# Nanobody edits against an HTH arsR-type domain-containing protein

Target, an HTH arsR-type domain-containing protein: MDAIQTVKALGALAHETRLSVFRMLVQAGPEGLTPGVIAETLEMPAPPLSFHLKELTQAGLIVARPEGRKIHYSANFTAMNELVGYLTENCCGGQACEVDAAGAACC

Starting nanobody, numbered sequentially along the chain: QLQLVESGGGLVQAGGSMRLSCAASGTIINYEMGWHRQAPGKQRELVAKIAFEYTSYDDSVKGRFTISRDNTKNTVYLQMNSLKVEDTAVYYCAARDLIHGELSYWGQGTQVTVSS

Here is the predicted structure of the unmutated complex.
């Protein structure tokens, strides 16, 4: 993932609804959820949700998959890992960026 | 097949508190979990539901009842505060599979009686 793709992904996540949708799909795992289940869970209308799903898809963060007569959306776990990897690469002069049980921050 | 067992019901004075528990026989993280109640002579009604981190409540219990869950214990709770005589009912735990969307499971119910 390059800097342009990273900015696009971060921009797509910089919205309360899109962040909620993305986190929900991460928790649902590889099988994902239908738009109907997502809309019902978030108590929101289908047209606004469709717009947010399009934005997340165009940013490469979620994937639409046909499953019988329905469309399932799932998180793009490869893109998620690449995003986190890009943000944390070369942290602290080349050390891994992590927080341990002693409360030490990255670095 | 998910099995649900409610507990924690009983007799309580008006204004009191009670916590109901619903133990599930398996993983609940991908289920919509809910509490319903049926008072004598009335239809069963939704009280509260939880899916992932999102909760929803019937207007009659907002601010008084709190649904929560512990995914590591496969258990859902209903904390009921400021209880009223009108809250007297059999309380049922329910589960709906969010991934497949077609299955619902019900417990056998626990009686809650609020005395004045």
């Amino acid at each position: 993932m390059d800097a342009i793709q990273t900015v696009k992904a971060l921009g797509a996540l910089a919205h309360e609804t899109r962040l909620s949708v993305f986190r929900m799909l991460v928790q649902a795992g590889p099988e994902g959820l239908t738009p109907g289940v997502i809309a019902e869970t978030l108590e929101m209308p289908a047209p606004p949700l469709s717009f947010h799903l399009k934005e997340l898809t165009q940013a490469g963060l979620i994937v639409a998959r046909p499953e019988g007569r329905k469309i399932h959306y799932s998180a793009n776990f490869t893109a998620m890992n690449e995003l986190v990897g890009y943000l944390t690469e070369n942290c602290c002069g080349g050390q891994a960026c992590e927080v341990d049980a002693a409360g030490a921050a990255c670095c | 097949q998910l099995q649900l067992v409610e507990s924690g019901g009983g007799l309580v004075q008006a204004g009191g508190s009670m916590r109901l528990s619903c133990a599930a026989s398996g993983t609940i993280i991908n289920y919509e979990m809910g509490w319903h109640r049926q008072a004598p002579g009335k239809q069963r009604e939704l009280v509260a539901k939880i899916a992932f981190e999102y909760t929803s409540y019937d207007d009659s219990v907002k601010g008084r009842f709190t649904i929560s869950r512990d995914n590591t214990k496969n258990t859902v709770y209903l904390q009921m505060n400021s209880l009223k005589v009108e809250d007297t009912a059999v309380y049922y735990c329910a589960a709906r599979d969010l991934i497949h969307g077609e299955l619902s499971y019900w417990g056998q119910g626990t009686q809650v009686t609020v005395s004045s």

Nothing here is measured: every structure and every effect on binding is a model's prediction.

## 1. A51G/Y54D

With A51G/Y54D in place, the target is predicted to be engaged far worse than by the starting design, which remains the incumbent. In the binder's CDR2, A51 only grazes target T41, while Y54 hydrogen-bonds to target S20 and rests against M24, T41 and L42. The mutant has no reliable placement, perhaps because a short, charged aspartate cannot cover this largely nonpolar patch.

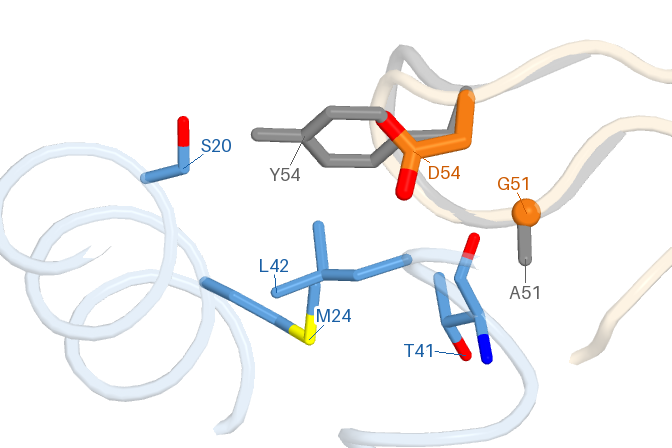
Y54D and A51G overlaid on the earlier pose, with old side chains gray, new ones orange, and target S20, M24, T41 and L42 blue. In every panel, a dashed line is a polar contact in that particular model; a bond that most other predictions lack is treated as absent in the text.

## 2. A51F/S56I/I99F

Provided A51F/S56I/I99F is present, the binder's hold is expected to loosen sharply. Isoleucine cannot keep the hydrogen bond from binder S56 to target E43, and the new rings may crowd target T41 and E31, beside binder A51 and I99 respectively. The pose is too uncertain to separate these effects.

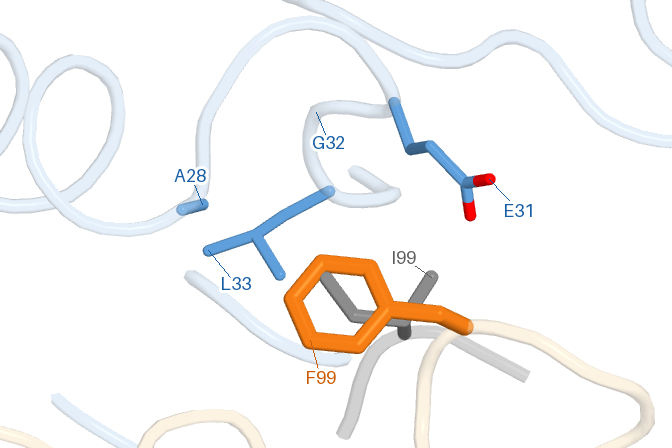
I99F beside target A28, E31, G32 and L33.

## 3. E32D/F52H/S56T

Predicted affinity after E32D/F52H/S56T: greatly reduced, with no dependable pose. Binder F52 lies against target M24, Q27, A28 and L33, where a polar histidine may fit poorly. The other edits are milder: position 32 stays acidic, like nearby target E40, and position 56 keeps a hydroxyl.

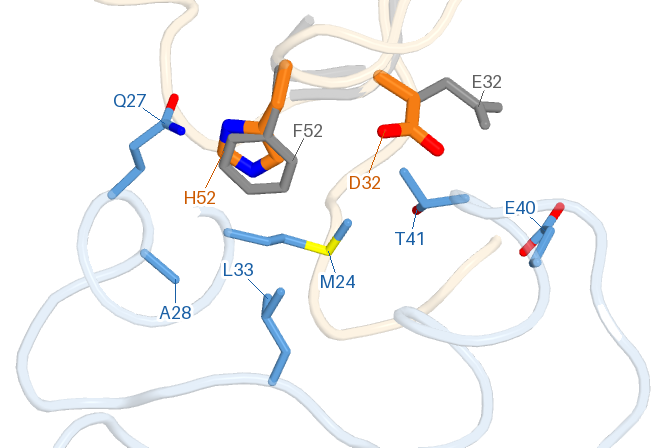
F52H and E32D overlaid on the earlier pose, with target M24, Q27, L33 and E40.

## 4. F52V/E53Y

I'd call F52V/E53Y a heavy loser for predicted binding. Valine lacks the reach of the binder's F52 ring across target M24 and L33, and tyrosine cannot replace the salt bridge from binder E53 to target R23. Either loss could explain why no convincing complex emerges.

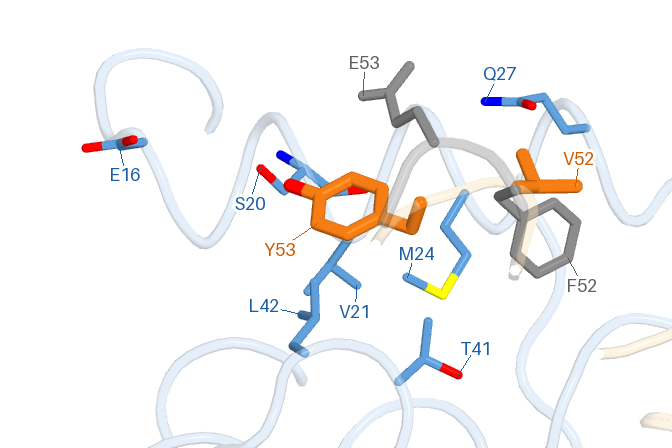
E53Y and F52V overlaid on the earlier pose, near target S20, M24 and Q27.

## 5. F52L/I99Q

If the binder is given F52L/I99Q, it is predicted to bind worse. Leucine keeps position 52 hydrophobic but gives up its flat ring, and a polar glutamine replaces I99, the CDR3 residue leaning on target E31. The mutant's placement is unresolved, so its contacts offer no explanation.

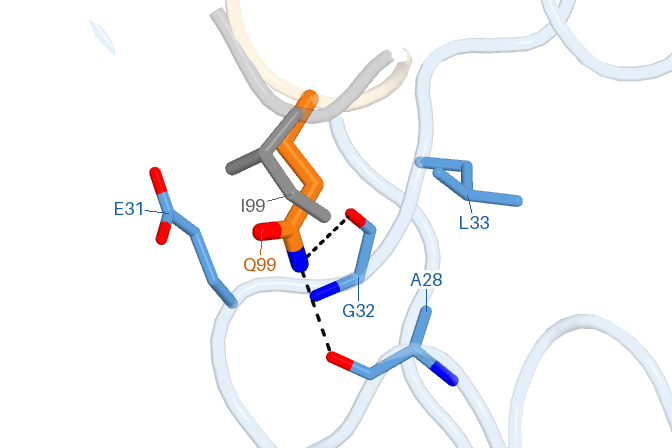
I99Q beside target A28, E31, G32 and L33.

## 6. Y54S/S56Y

With Y54S/S56Y in place, modelled engagement is worse than the incumbent's, and the pose is doubtful. The swap takes the binder's ring away from target M24, T41 and L42 and puts one where serine bonded to target E43. A ring at 56 apparently cannot stand in for one at 54.

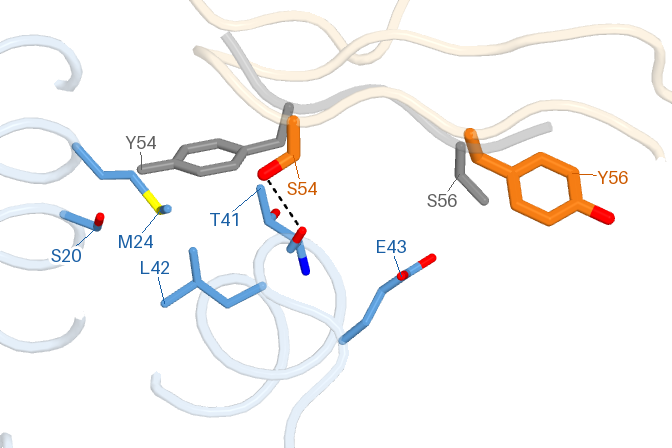
Y54S and S56Y with target S20, M24, T41, L42 and E43.

## 7. F52Y/S56R

Provided F52Y/S56R is present, the computed hold tightens greatly, and this mutant becomes the incumbent. Where serine offered a hydrogen bond, binder R56 lies along target E43 and forms a salt bridge with it. Binder Y52 still covers target M24, Q27 and L33, though no longer A28, which binder I99 picks up. Binder N30 also gains a hydrogen bond to the target's Q27 backbone. Adding a charge pair while preserving the ring plausibly explains the gain, but neither edit is isolated.

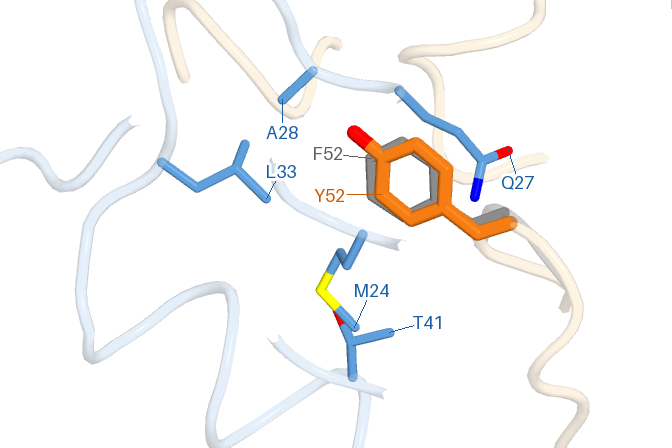
F52Y with target M24, Q27, A28, L33 and T41.

## 8. I29L/R56G/L98F

Computed affinity after I29L/R56G/L98F: much reduced, without a trustworthy pose. Glycine removes the side chain that pairs with target E43, and phenylalanine may be too bulky where binder L98 meets target V37. Binder I29 only brushes target Q27, making its edit a less likely cause.

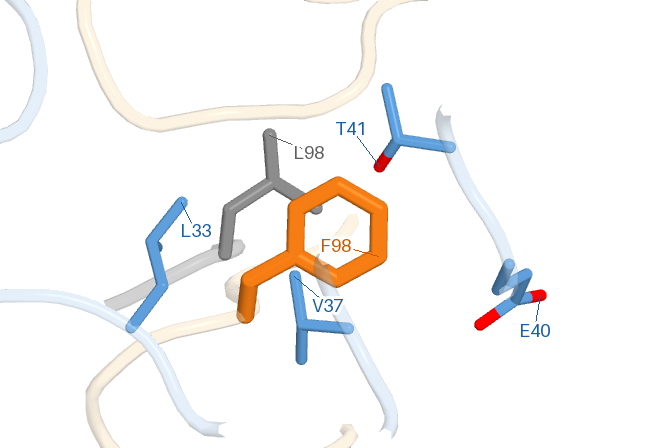
L98F beside target L33, V37, E40 and T41.

## 9. Y52F/H100Y

I'd call Y52F/H100Y a loser for modelled binding. Binder F52 regains target A28, and binder Y100 rests on and hydrogen-bonds to target E31, which histidine hardly reached. However, binder N30 loses its bond to the target's Q27 backbone and binder I99 leaves target A28. Those indirect losses may outweigh the local gains.

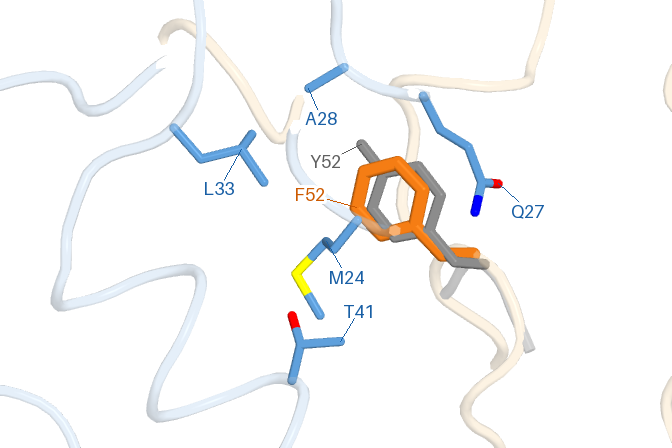
Y52F with target M24, Q27, A28, L33 and T41.

## 10. Y52W

Given Y52W, the binder is expected to bind about the same, so Y52 stays. Tryptophan keeps the contacts with target M24, Q27 and L33 and extends to T41, while binder K49 loses a salt bridge to target E40. The site seems to accept a larger ring, with gain and loss possibly cancelling.

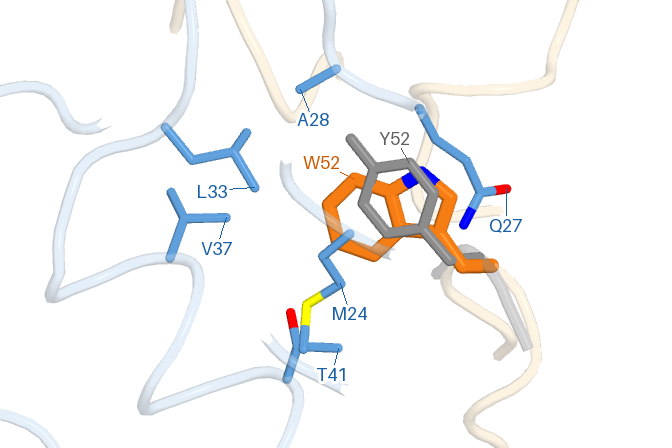
Y52W with target M24, Q27, L33 and T41.

## 11. Y52M/E53W/R56H

With Y52M/E53W/R56H in place, predicted engagement is far worse than the incumbent's, and no clear binding mode appears. The binder gives up its ring at 52, the acid facing target R23 and the arginine facing target E43. Histidine, shorter and mostly uncharged, is probably a poor substitute for that arginine.

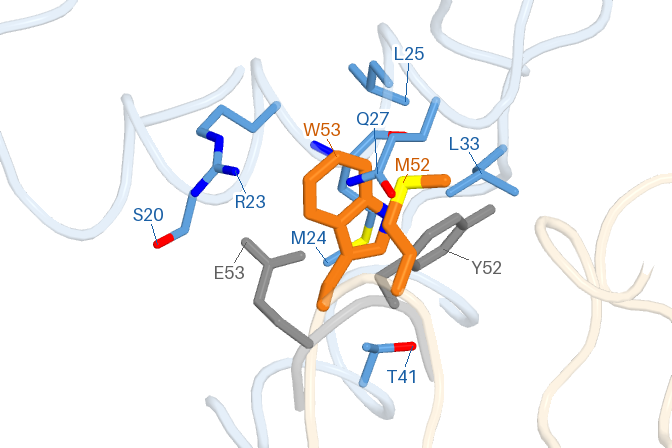
E53W and Y52M overlaid on the earlier pose, with target R23, M24, Q27 and L33.

## 12. R96H/L98N/I99V

Provided R96H/L98N/I99V is present, the modelled hold loosens severely. In the incumbent's CDR3, R96 pairs with target E40, L98 sits on target V37, and I99 meets target A28 and E31. Losing both charge and nonpolar surface probably undermines this loop, though the mutant cannot be placed reliably.

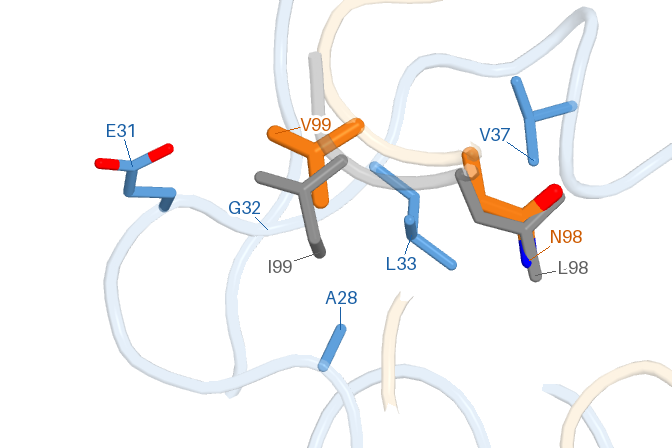
I99V and L98N near target A28, E31, L33 and V37.

## 13. Y54W

Predicted affinity after Y54W: improved, making this the incumbent. Tryptophan gives up the hydrogen bond to target S20 and instead lies against it, as well as M24, T41 and L42. Binder N30 moves its backbone partner from target Q27 to A28, and binder Y52 takes over I99's contact with that alanine. Broader coverage by the ring appears to repay the lost bond.

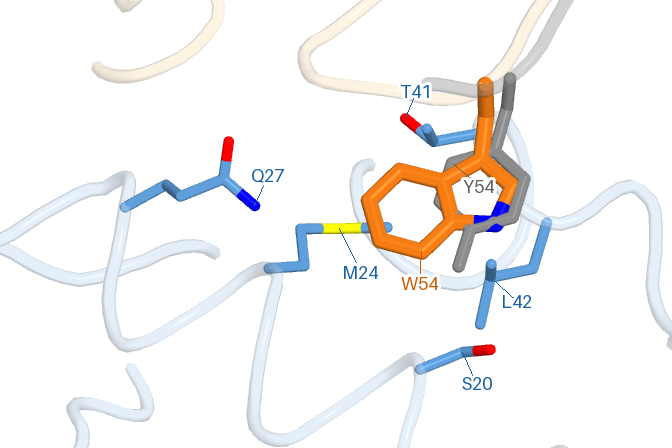
Y54W with target S20, M24, Q27, T41 and L42.

## 14. W54Y/T55P/G101E

I'd call W54Y/T55P/G101E a winner for predicted binding, and all three edits carry forward. Where glycine made no lasting contact, binder E101 forms a salt bridge with target K70, hydrogen-bonds to T34 and rests on V37. Binder Y54 recovers its bond to target S20. Position 55 has no persistent contact before or after, although proline may stiffen CDR2.

Elsewhere, binder A51 settles against target T41, binder R56 bonds to that residue's backbone, and binder N30 returns to target Q27 as both it and Y52 leave target A28. Since W54Y undoes an earlier gain, the benefit probably comes from the other edits, most visibly G101E.

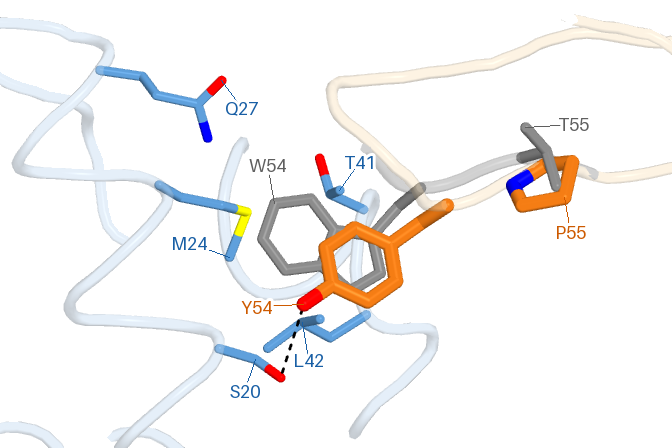
W54Y and T55P with target S20, M24, T41 and L42.

## 15. H100Y

If the binder is given H100Y, it is predicted to bind much as before, and H100 stays. Either ring merely skims target E31. The hydrogen bond seen in mutant 9 does not recur, and the neutral result hints that Y52F caused that earlier loss, though the backgrounds differ.

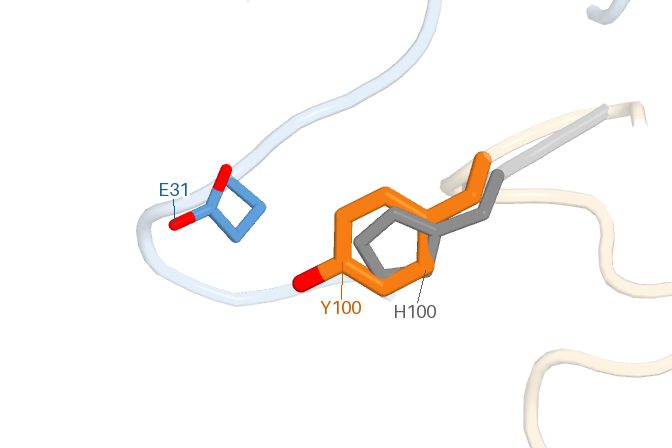
H100Y beside target E31.

## 16. I29Q

With I29Q in place, the target is engaged about as well in the model as by the incumbent, which is kept. Glutamine turns a glancing contact with target Q27 into a hydrogen bond to its backbone. Binder E53 also bonds to that residue, while binder N30 shifts to target A28. Such polar bonds may gain little over bonds to water.

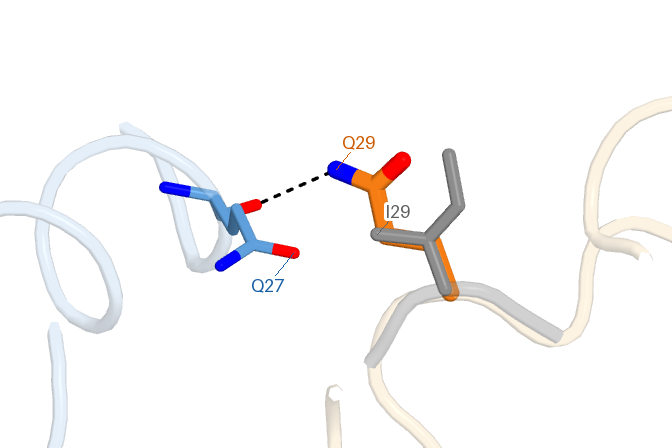
I29Q beside target Q27.

## 17. Y52F/R56S/E101G

Provided Y52F/R56S/E101G is present, the hold is predicted to loosen greatly. Binder F52 keeps the ring's contacts, but S56 offers target E43 only a hydrogen bond and misses the T41 backbone. Binder G101 abandons target T34, V37 and K70. Target Q27 gains a bond from binder E53 and loses the one from N30. The missing salt bridges are the likeliest cause.

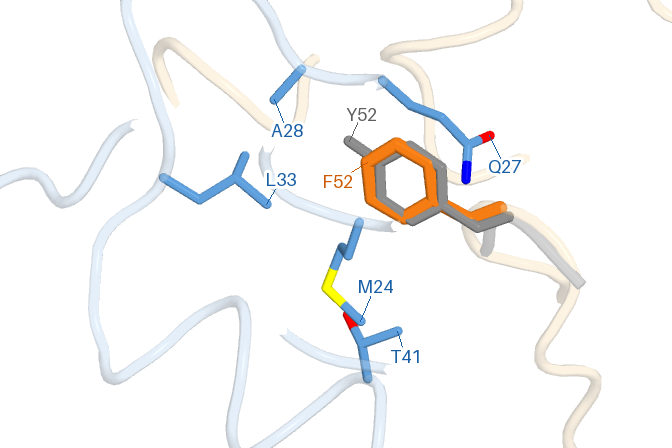
Y52F with target M24, Q27, A28, L33 and T41.

## 18. I29T/Y52F/Y54N

Modelled affinity after I29T/Y52F/Y54N: sharply reduced. Contacts at binder positions 29 and 52 are unchanged, but N54 reaches only target T41, losing S20, M24 and L42. Binder R56 also loses the target's T41 backbone, and binder N30 switches from target Q27 to A28. Removing the ring at 54 probably costs most, consistent with the aspartate and serine mutants.

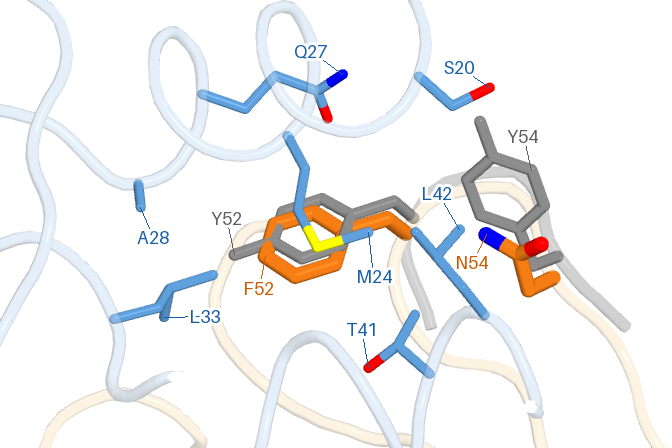
Y52F and Y54N with target S20, M24, Q27, L33, T41 and L42.

## 19. N30E/E101Y

I'd call N30E/E101Y a loser by a wide margin for computed binding, so the incumbent stands. Binder E30 drops the bond to the target's Q27 backbone and finds no stable partner. Binder Y101 leans on target K70 without pairing with its charge, and loses target T34 and V37. Either edit could account for the decline.

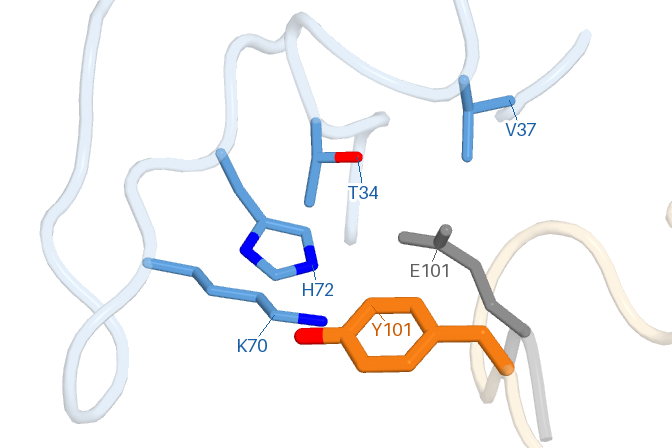
E101Y with target T34, V37, K70 and H72.

## What this target wants from a binder

The best design is mutant 14, which differs from the start by F52Y/T55P/S56R/G101E and is predicted to bind far better, with a well-defined interface.

Final sequence: QLQLVESGGGLVQAGGSMRLSCAASGTIINYEMGWHRQAPGKQRELVAKIAYEYPRYDDSVKGRFTISRDNTKNTVYLQMNSLKVEDTAVYYCAARDLIHEELSYWGQGTQVTVSS

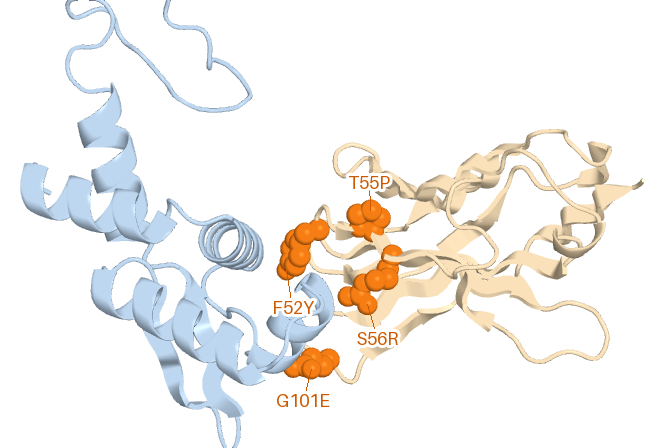
The whole final complex, target pale blue and binder pale orange, with side chains that differ from the start as orange spheres.

The predictions favor large aromatic side chains at binder positions 52 and 54, covering the target surface around M24, L33, T41 and L42. Tyrosine and tryptophan do about equally well at 52. At 54, tryptophan beats tyrosine as a single edit, but it is untested alongside P55 and E101.

Around these rings, they favor complementary charges, notably binder R56 against target E43 and binder E101 against target K70, though neither is tested alone. Binder E53 also pairs with target R23, and binder K49 and R96 with target E40. Binder L98 and I99 supply nonpolar contact, and N30 bonds to the target's backbone. Binder positions 29 and 100 tolerate the single edits tried without benefiting.

The predictions argue against small or nonaromatic residues at 52 and 54, and against removing the charged partners of target R23, E40, E43 and K70. These warnings all come from combined edits, so each residue's share of the cost remains an inference.